User: How can a nanobody grip a site that mixes greasy methionines and aromatic rings with polar side chains and backbone groups? The target is an M67 family metallopeptidase from Nitrospirota.

Target sequence: MSKCDPSHFSAKLIIPGHFLTEIILHCQEQSPYEACGILAGKNNVVEKVFKMTNVEKSSVSYLMDSREQFIAMKEMSGLGLAMVAIYHSHPVSSAYPSPKDISLAFYPDTFHVIVSLASGAAVIKAFEIKDGVREIEIIETH

Starting nanobody: QVQLQESGGGLVQAGGSLRLSCAASGNISTLGFMGWYRQAPGKEREFVAAILGNGGTEYADSVKGRFTISRDNAKNTVYLQMNSLKPEDTAVYYCASNFERYWGQGTQVTVSS

Advisor: It has to cover the nonpolar surface while leaving polar groups with partners or access to water. All structures here are models, and the outcomes are computed from them rather than measured. Numbering is sequential along each chain, not by an antibody scheme. Each trial mutates the best binder so far, called the reference, and is compared with it.

User: What does p.Ser29Glu do?

Advisor: Ser29, in the binder's CDR1 loop, only grazes target Phe106. The mutation is strongly disfavored by the calculation. No reliable binding pose emerges, perhaps because a negative charge is unwelcome near the target's acidic residues.

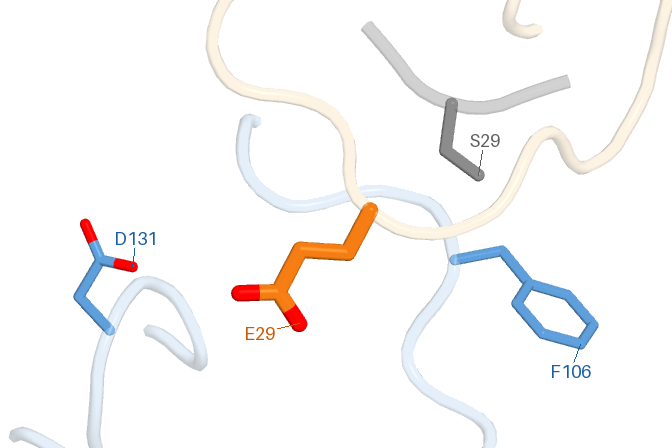
The p.Ser29Glu mutation, with the old side chain gray, the new one orange, and target Phe106 and Asp131 blue. Throughout, dashed lines are the polar contacts of just the one model drawn; the text follows the consensus of the predictions, so the two can differ.

User: What about p.Phe99Leu?

Advisor: Phe99 in CDR3 nestles among target Ile38, Gln69, Met73, Met76, Met83 and Tyr107. Predicted binding is much weaker, with no dependable pose. Leucine is also hydrophobic, but probably cannot fill this methionine-rich pocket as the flat ring does.

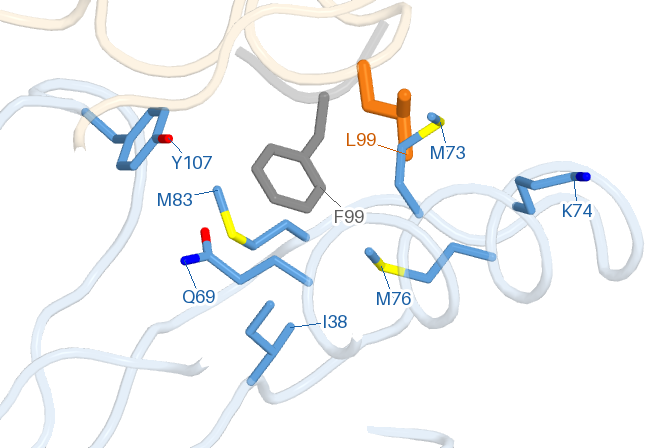
The p.Phe99Leu mutation amid target Ile38, Met73, Met76, Met83 and Tyr107.

User: And p.Asn27Tyr with p.Phe99Met?

Advisor: Asn27 in CDR1 brushes target Pro108, Asp109 and Lys130, while binder Phe99 fills the pocket. The pair is predicted to be very harmful, leaving the binder's placement uncertain. Losing the ring is a plausible cause, but the tyrosine may contribute.

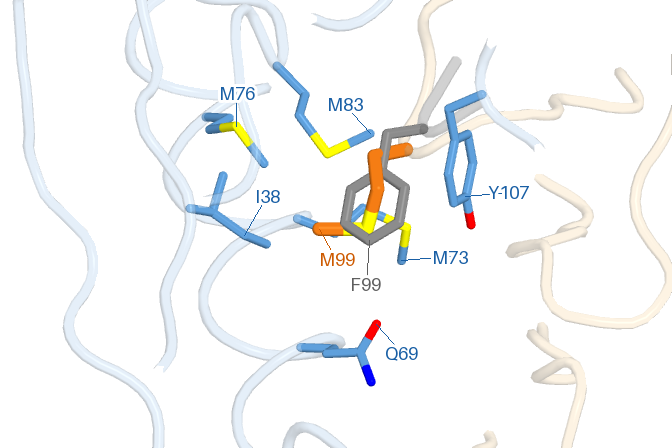
The p.Phe99Met mutation with target Met73, Met76, Met83 and Tyr107.

User: How do p.Leu31Thr and p.Tyr102Arg fare together?

Advisor: Leu31 in CDR1 rests against target Phe106, and Tyr102 in CDR3 hydrogen-bonds to target Asp109. This variant is a poorer predicted binder. The pose shifts: Thr31 meets target Leu63 and makes a backbone hydrogen bond to target Gln69, while Arg102 finds no lasting partner. Binder Phe33 gains contact with target Gln69 and Phe70 but loses its packing and backbone hydrogen bond with target Tyr107. The gains apparently do not repay the losses, though neither mutation can be singled out.

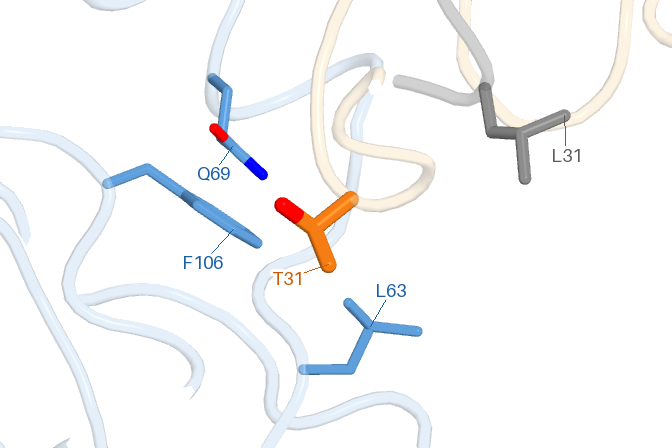
The p.Leu31Thr mutation with target Leu63, Gln69 and Phe106.

User: What happens with p.Gly32Val plus p.Leu52Ser?

Advisor: Gly32 in CDR1 lightly contacts target Phe106 and Tyr107, and Leu52 in CDR2 lies against target Ser66 and Gln69. The combination is computed to be highly unfavorable, and no trustworthy complex forms. Crowding by valine, lost leucine packing, or both could be responsible.

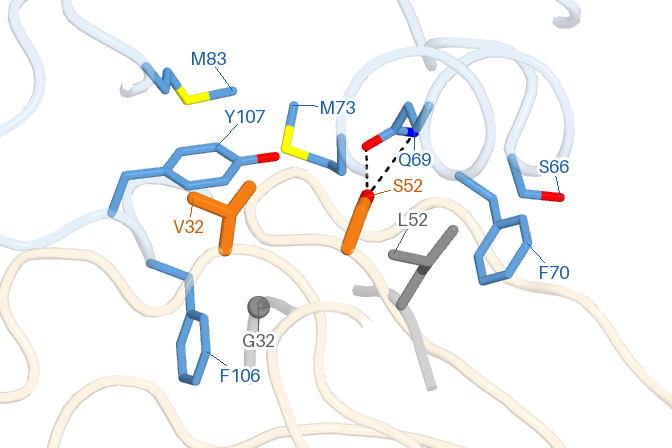
The p.Leu52Ser and p.Gly32Val mutations with target Ser66, Gln69, Phe106 and Tyr107.

User: What about p.Tyr102Leu?

Advisor: Binder Tyr102 hydrogen-bonds to target Asp109. Predicted binding is far weaker with leucine, and the pose is unresolved. Leucine's side chain cannot donate a hydrogen bond, which may leave the carboxylate without a partner.

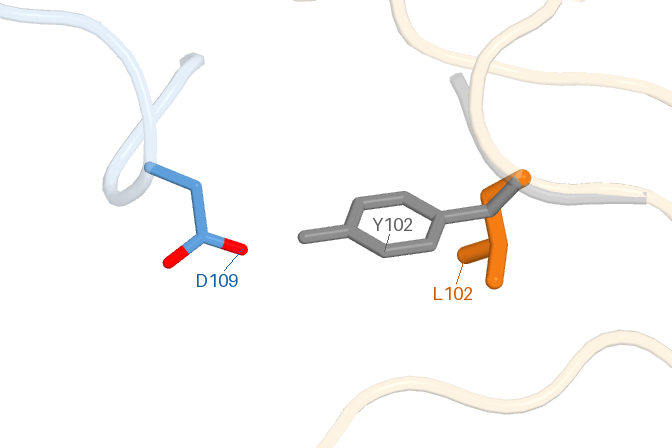
The p.Tyr102Leu mutation beside target Asp109.

User: And p.Gly56Leu?

Advisor: Gly56 in CDR2 just reaches target Ser66. The mutation is heavily disfavored by the calculation, with no convincing pose. A bulky side chain may crowd the interface or distort the loop.

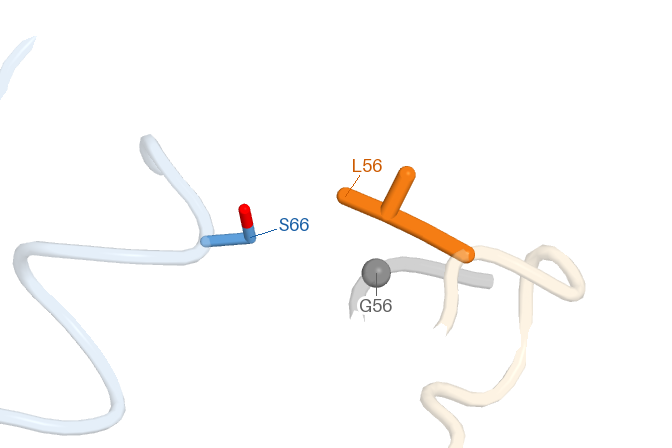
The p.Gly56Leu mutation beside target Ser66.

User: What does p.Phe99Arg do?

Advisor: Binder Phe99 sits among the target's three pocket methionines. The arginine variant is a far poorer predicted binder and cannot be placed reliably. Burying a charge in such nonpolar surroundings is probably too costly.

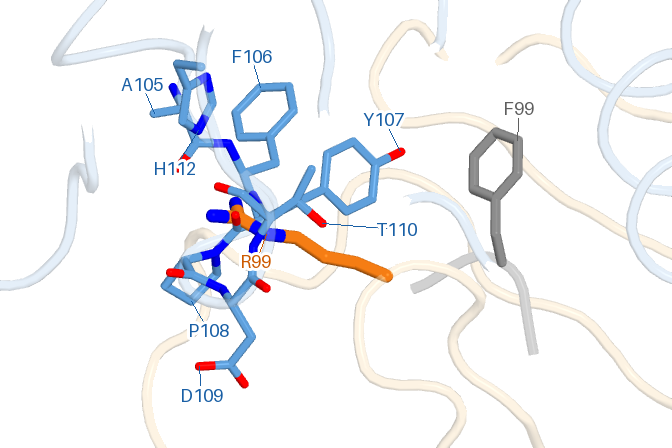
The p.Phe99Arg mutation with target Phe106, Tyr107, Asp109 and His112.

User: How about p.Glu58Ile?

Advisor: Glu58 in CDR2 leans on target Phe70. Isoleucine is predicted to be very harmful, yielding no credible pose. Greater hydrophobicity is not enough beside this ring; glutamate's flexible stem or its charge may matter.

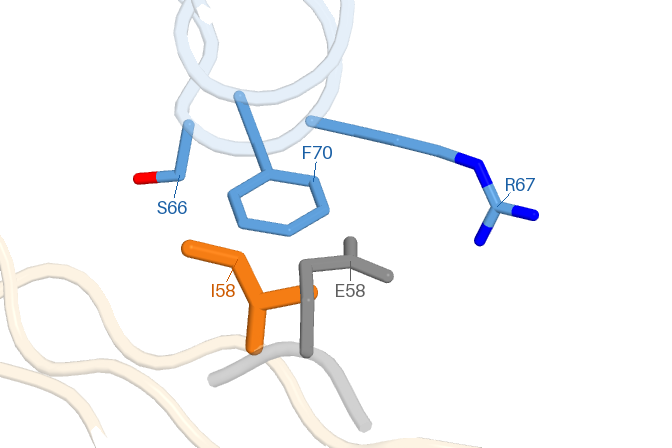
The p.Glu58Ile mutation with target Ser66, Arg67 and Phe70.

User: And p.Ser29His?

Advisor: Binder Ser29 has only a glancing contact with target Phe106. Histidine is predicted to be harmless but no improvement, so the starting design remains the reference. His29 skims target Pro108. Binder Thr30 replaces Leu31 against target Phe106, and binder Phe33 and Leu52 replace Phe47 against target Phe70. These exchanges seem to cancel.

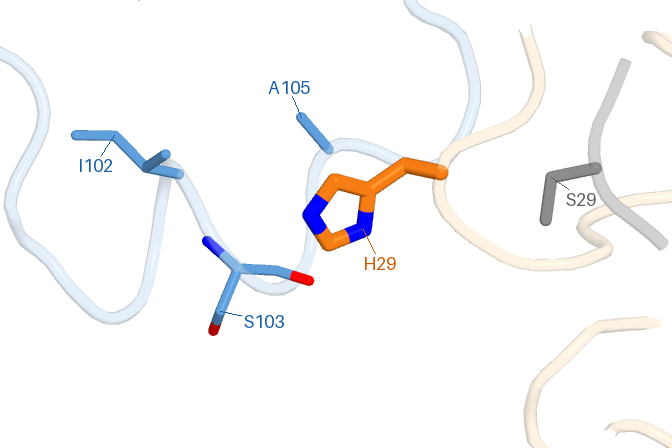
The p.Ser29His mutation with target Ile102, Ser103 and Ala105.

User: What about p.Ile28Lys?

Advisor: Ile28 in CDR1 has no consistent contact with the target. Predicted binding is stronger, and this variant becomes the reference. Lys28 hydrogen-bonds to the backbone of target Ile102, and binder Asn27 settles against target Pro108, although binder Phe99 loses target Gln69. Lysine's long side chain probably brings a donor to a carbonyl that isoleucine could not use.

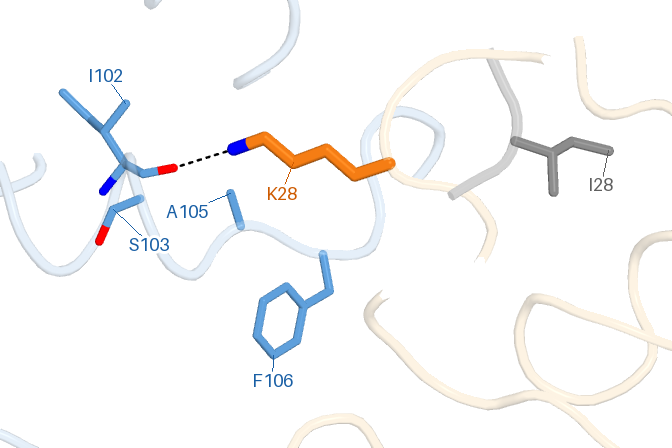
The p.Ile28Lys mutation with target Ile102, Ser103, Ala105 and Phe106.

User: What happens with p.Ala50Leu and p.Phe99Trp?

Advisor: Ala50 in CDR2 touches target Phe70, and binder Phe99 contacts target Ile38, Met73, Met76, Met83 and Tyr107. The pair is computed to be very unfavorable, without a reliable pose. Both mutations enlarge residues already in contact, so either could overfill its space.

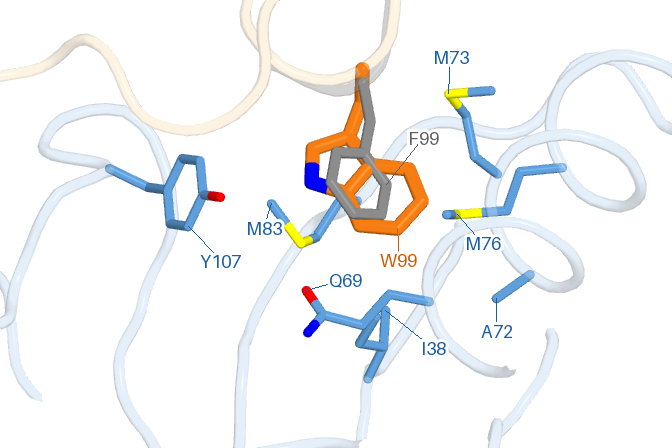
The p.Phe99Trp mutation amid target Ile38, Met73, Met76, Met83 and Tyr107.

User: What does p.Tyr102Arg do as a single mutation?

Advisor: Binder Tyr102 still hydrogen-bonds to target Asp109. Predicted binding is much weaker than for the reference, and no clear pose emerges. Opposite charges do not guarantee a salt bridge; tyrosine's rigid ring may position its donor better.

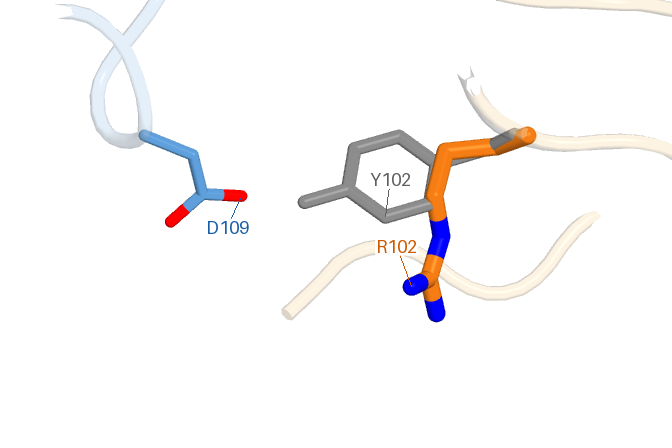
The p.Tyr102Arg mutation beside target Asp109.

User: And p.Leu31Gly?

Advisor: Binder Leu31 lies against target Phe106. The mutation is favored by the calculation and joins Lys28 in the reference. Gly31 hardly reaches Phe106, but Lys28 now lies along that ring, and binder Phe99 regains target Gln69. Binder Asn27 and Phe33 lose their packing against target Pro108 and Tyr107, respectively. Glycine may give the loop room or flexibility to settle differently.

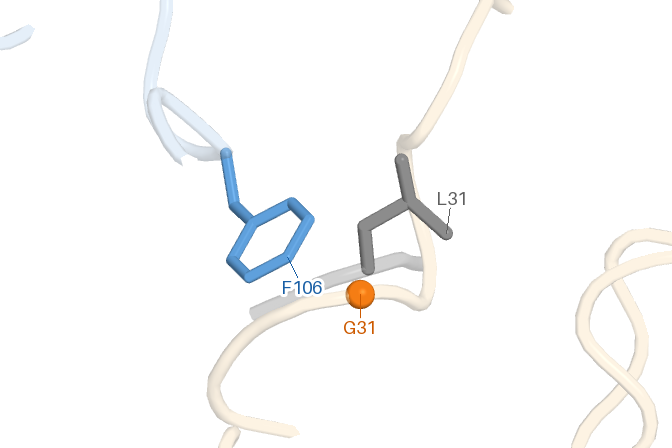
The p.Leu31Gly mutation beside target Phe106.

User: How about p.Gly32Asp?

Advisor: Binder Gly32 grazes target Phe106 and Tyr107. Aspartate is predicted to be very harmful. It contacts target Met73 and Tyr107 in a shifted pose. Despite gains elsewhere, binder Lys28 loses both its contacts, and binder Phe33 loses its backbone hydrogen bond to target Tyr107. A charged side chain probably fits poorly in this tight, largely nonpolar spot.

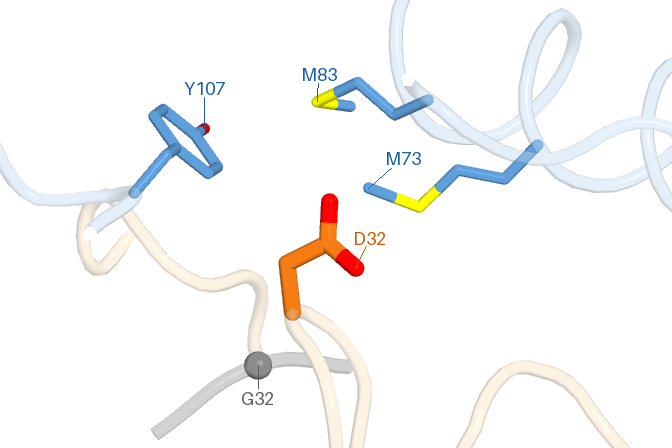
The p.Gly32Asp mutation with target Met73, Met83 and Tyr107.

User: And the opposite charge, p.Gly32Lys?

Advisor: It replaces the same glycine beside target Phe106 and Tyr107. The variant is a much poorer predicted binder. Lys32 presses against both rings, but binder Lys28 again loses its contacts, and binder Asn98 leaves target Tyr107. Since both charges fare badly, lack of space is the likelier explanation.

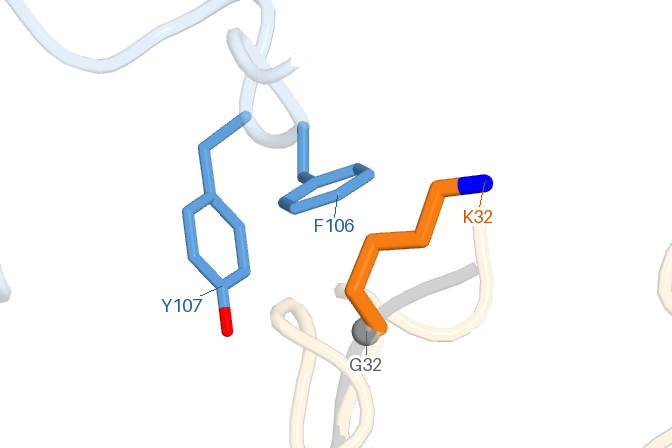
The p.Gly32Lys mutation with target Phe106 and Tyr107.

User: What about p.Gly56Ala with p.Glu100Leu?

Advisor: Binder Gly56 brushes target Ser66, while Glu100 in CDR3 touches target Met73 and hydrogen-bonds to target Ser77. Predicted binding is stronger, and both mutations enter the reference. Ala56 meets target Phe70, and Leu100 covers target Met73, Met76 and Ser77. In the binder's framework, Tyr37 gains target Met73 and Ser77, and Phe47 moves from target Phe70 to Met73. Binder Lys28 loses its hydrogen bond, and binder Asn54 loses target Leu63. Better nonpolar coverage of the target helix probably outweighs these losses, though the credit cannot be divided between the mutations.

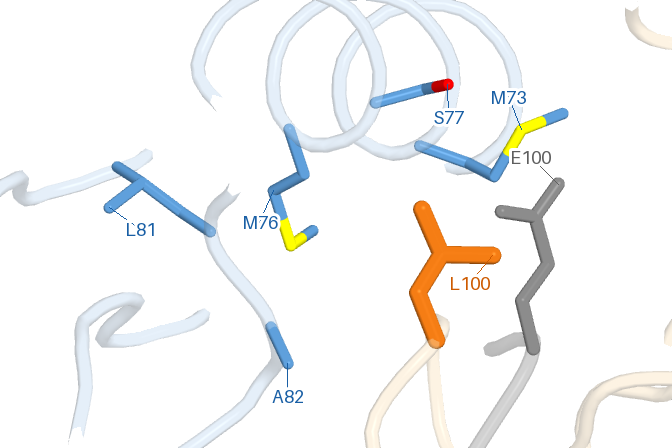
The p.Glu100Leu mutation with target Met73, Met76, Ser77, Leu81 and Ala82.

User: What does p.Leu100Ile do?

Advisor: Binder Leu100 spans target Met73, Met76 and Ser77. Its isomer is strongly disfavored by the calculation. Ile100 keeps only Ser77. Binder Phe33 regains packing with target Tyr107, but binder Tyr37 loses both helix contacts, and binder Phe99 loses a backbone-to-backbone hydrogen bond with target Met83. Branching closer to the backbone probably spoils the fit and disturbs the neighbors.

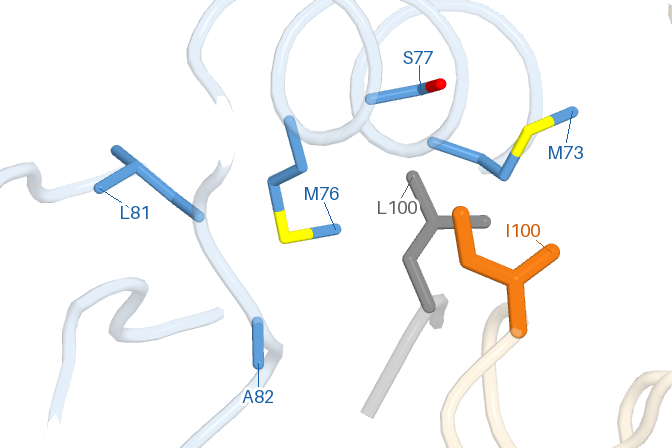
The p.Leu100Ile mutation with target Met73, Met76, Ser77, Leu81 and Ala82.

User: Which design is best overall?

Advisor: The one carrying p.Ile28Lys, p.Leu31Gly, p.Gly56Ala and p.Glu100Leu. It is a far better predicted binder than the start, with a confidently modelled interface.

Its sequence: QVQLQESGGGLVQAGGSLRLSCAASGNKSTGGFMGWYRQAPGKEREFVAAILGNGATEYADSVKGRFTISRDNAKNTVYLQMNSLKPEDTAVYYCASNFLRYWGQGTQVTVSS

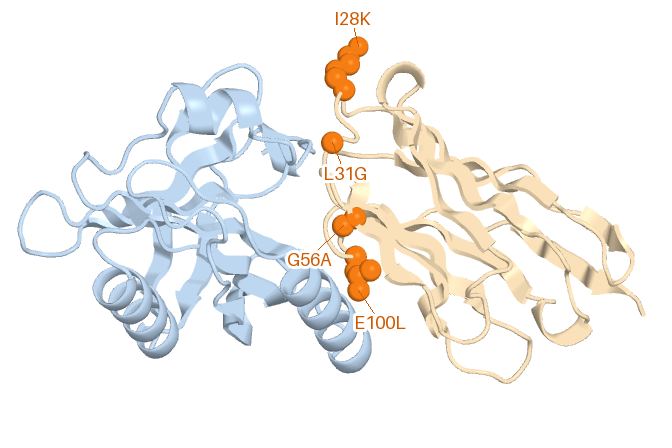
The whole final complex, with the target pale blue, the binder pale orange, and side chains that differ from the start as orange spheres.

User: What does this target want from a binder?

Advisor: The predictions favor a closely fitted hydrophobic center: binder Phe99 in the pocket around target Met73, Met76 and Met83, with leucine rather than isoleucine at binder position 100. Binder Phe33, Tyr37 and Phe47 add cover for target Met73, while binder Ala50, Leu52 and Ala56 surround target Phe70.

Around that center, they favor well-placed polar partners: binder Tyr102 for target Asp109, the backbone hydrogen bond from binder Phe33 to target Tyr107, and binder Glu58, which forms a salt bridge with target Lys74 in the final model. In CDR1 they favor glycines at 31 and 32 and lysine at 28, although that lysine's hydrogen bond does not persist.

On the binder, the predictions argue against replacing Phe99, Tyr102 or Glu58 with the residues tried, adding a side chain at 32, or placing a bulky residue at 56 or a negative charge at 29. Added hydrophobicity appears to help only where its shape fits.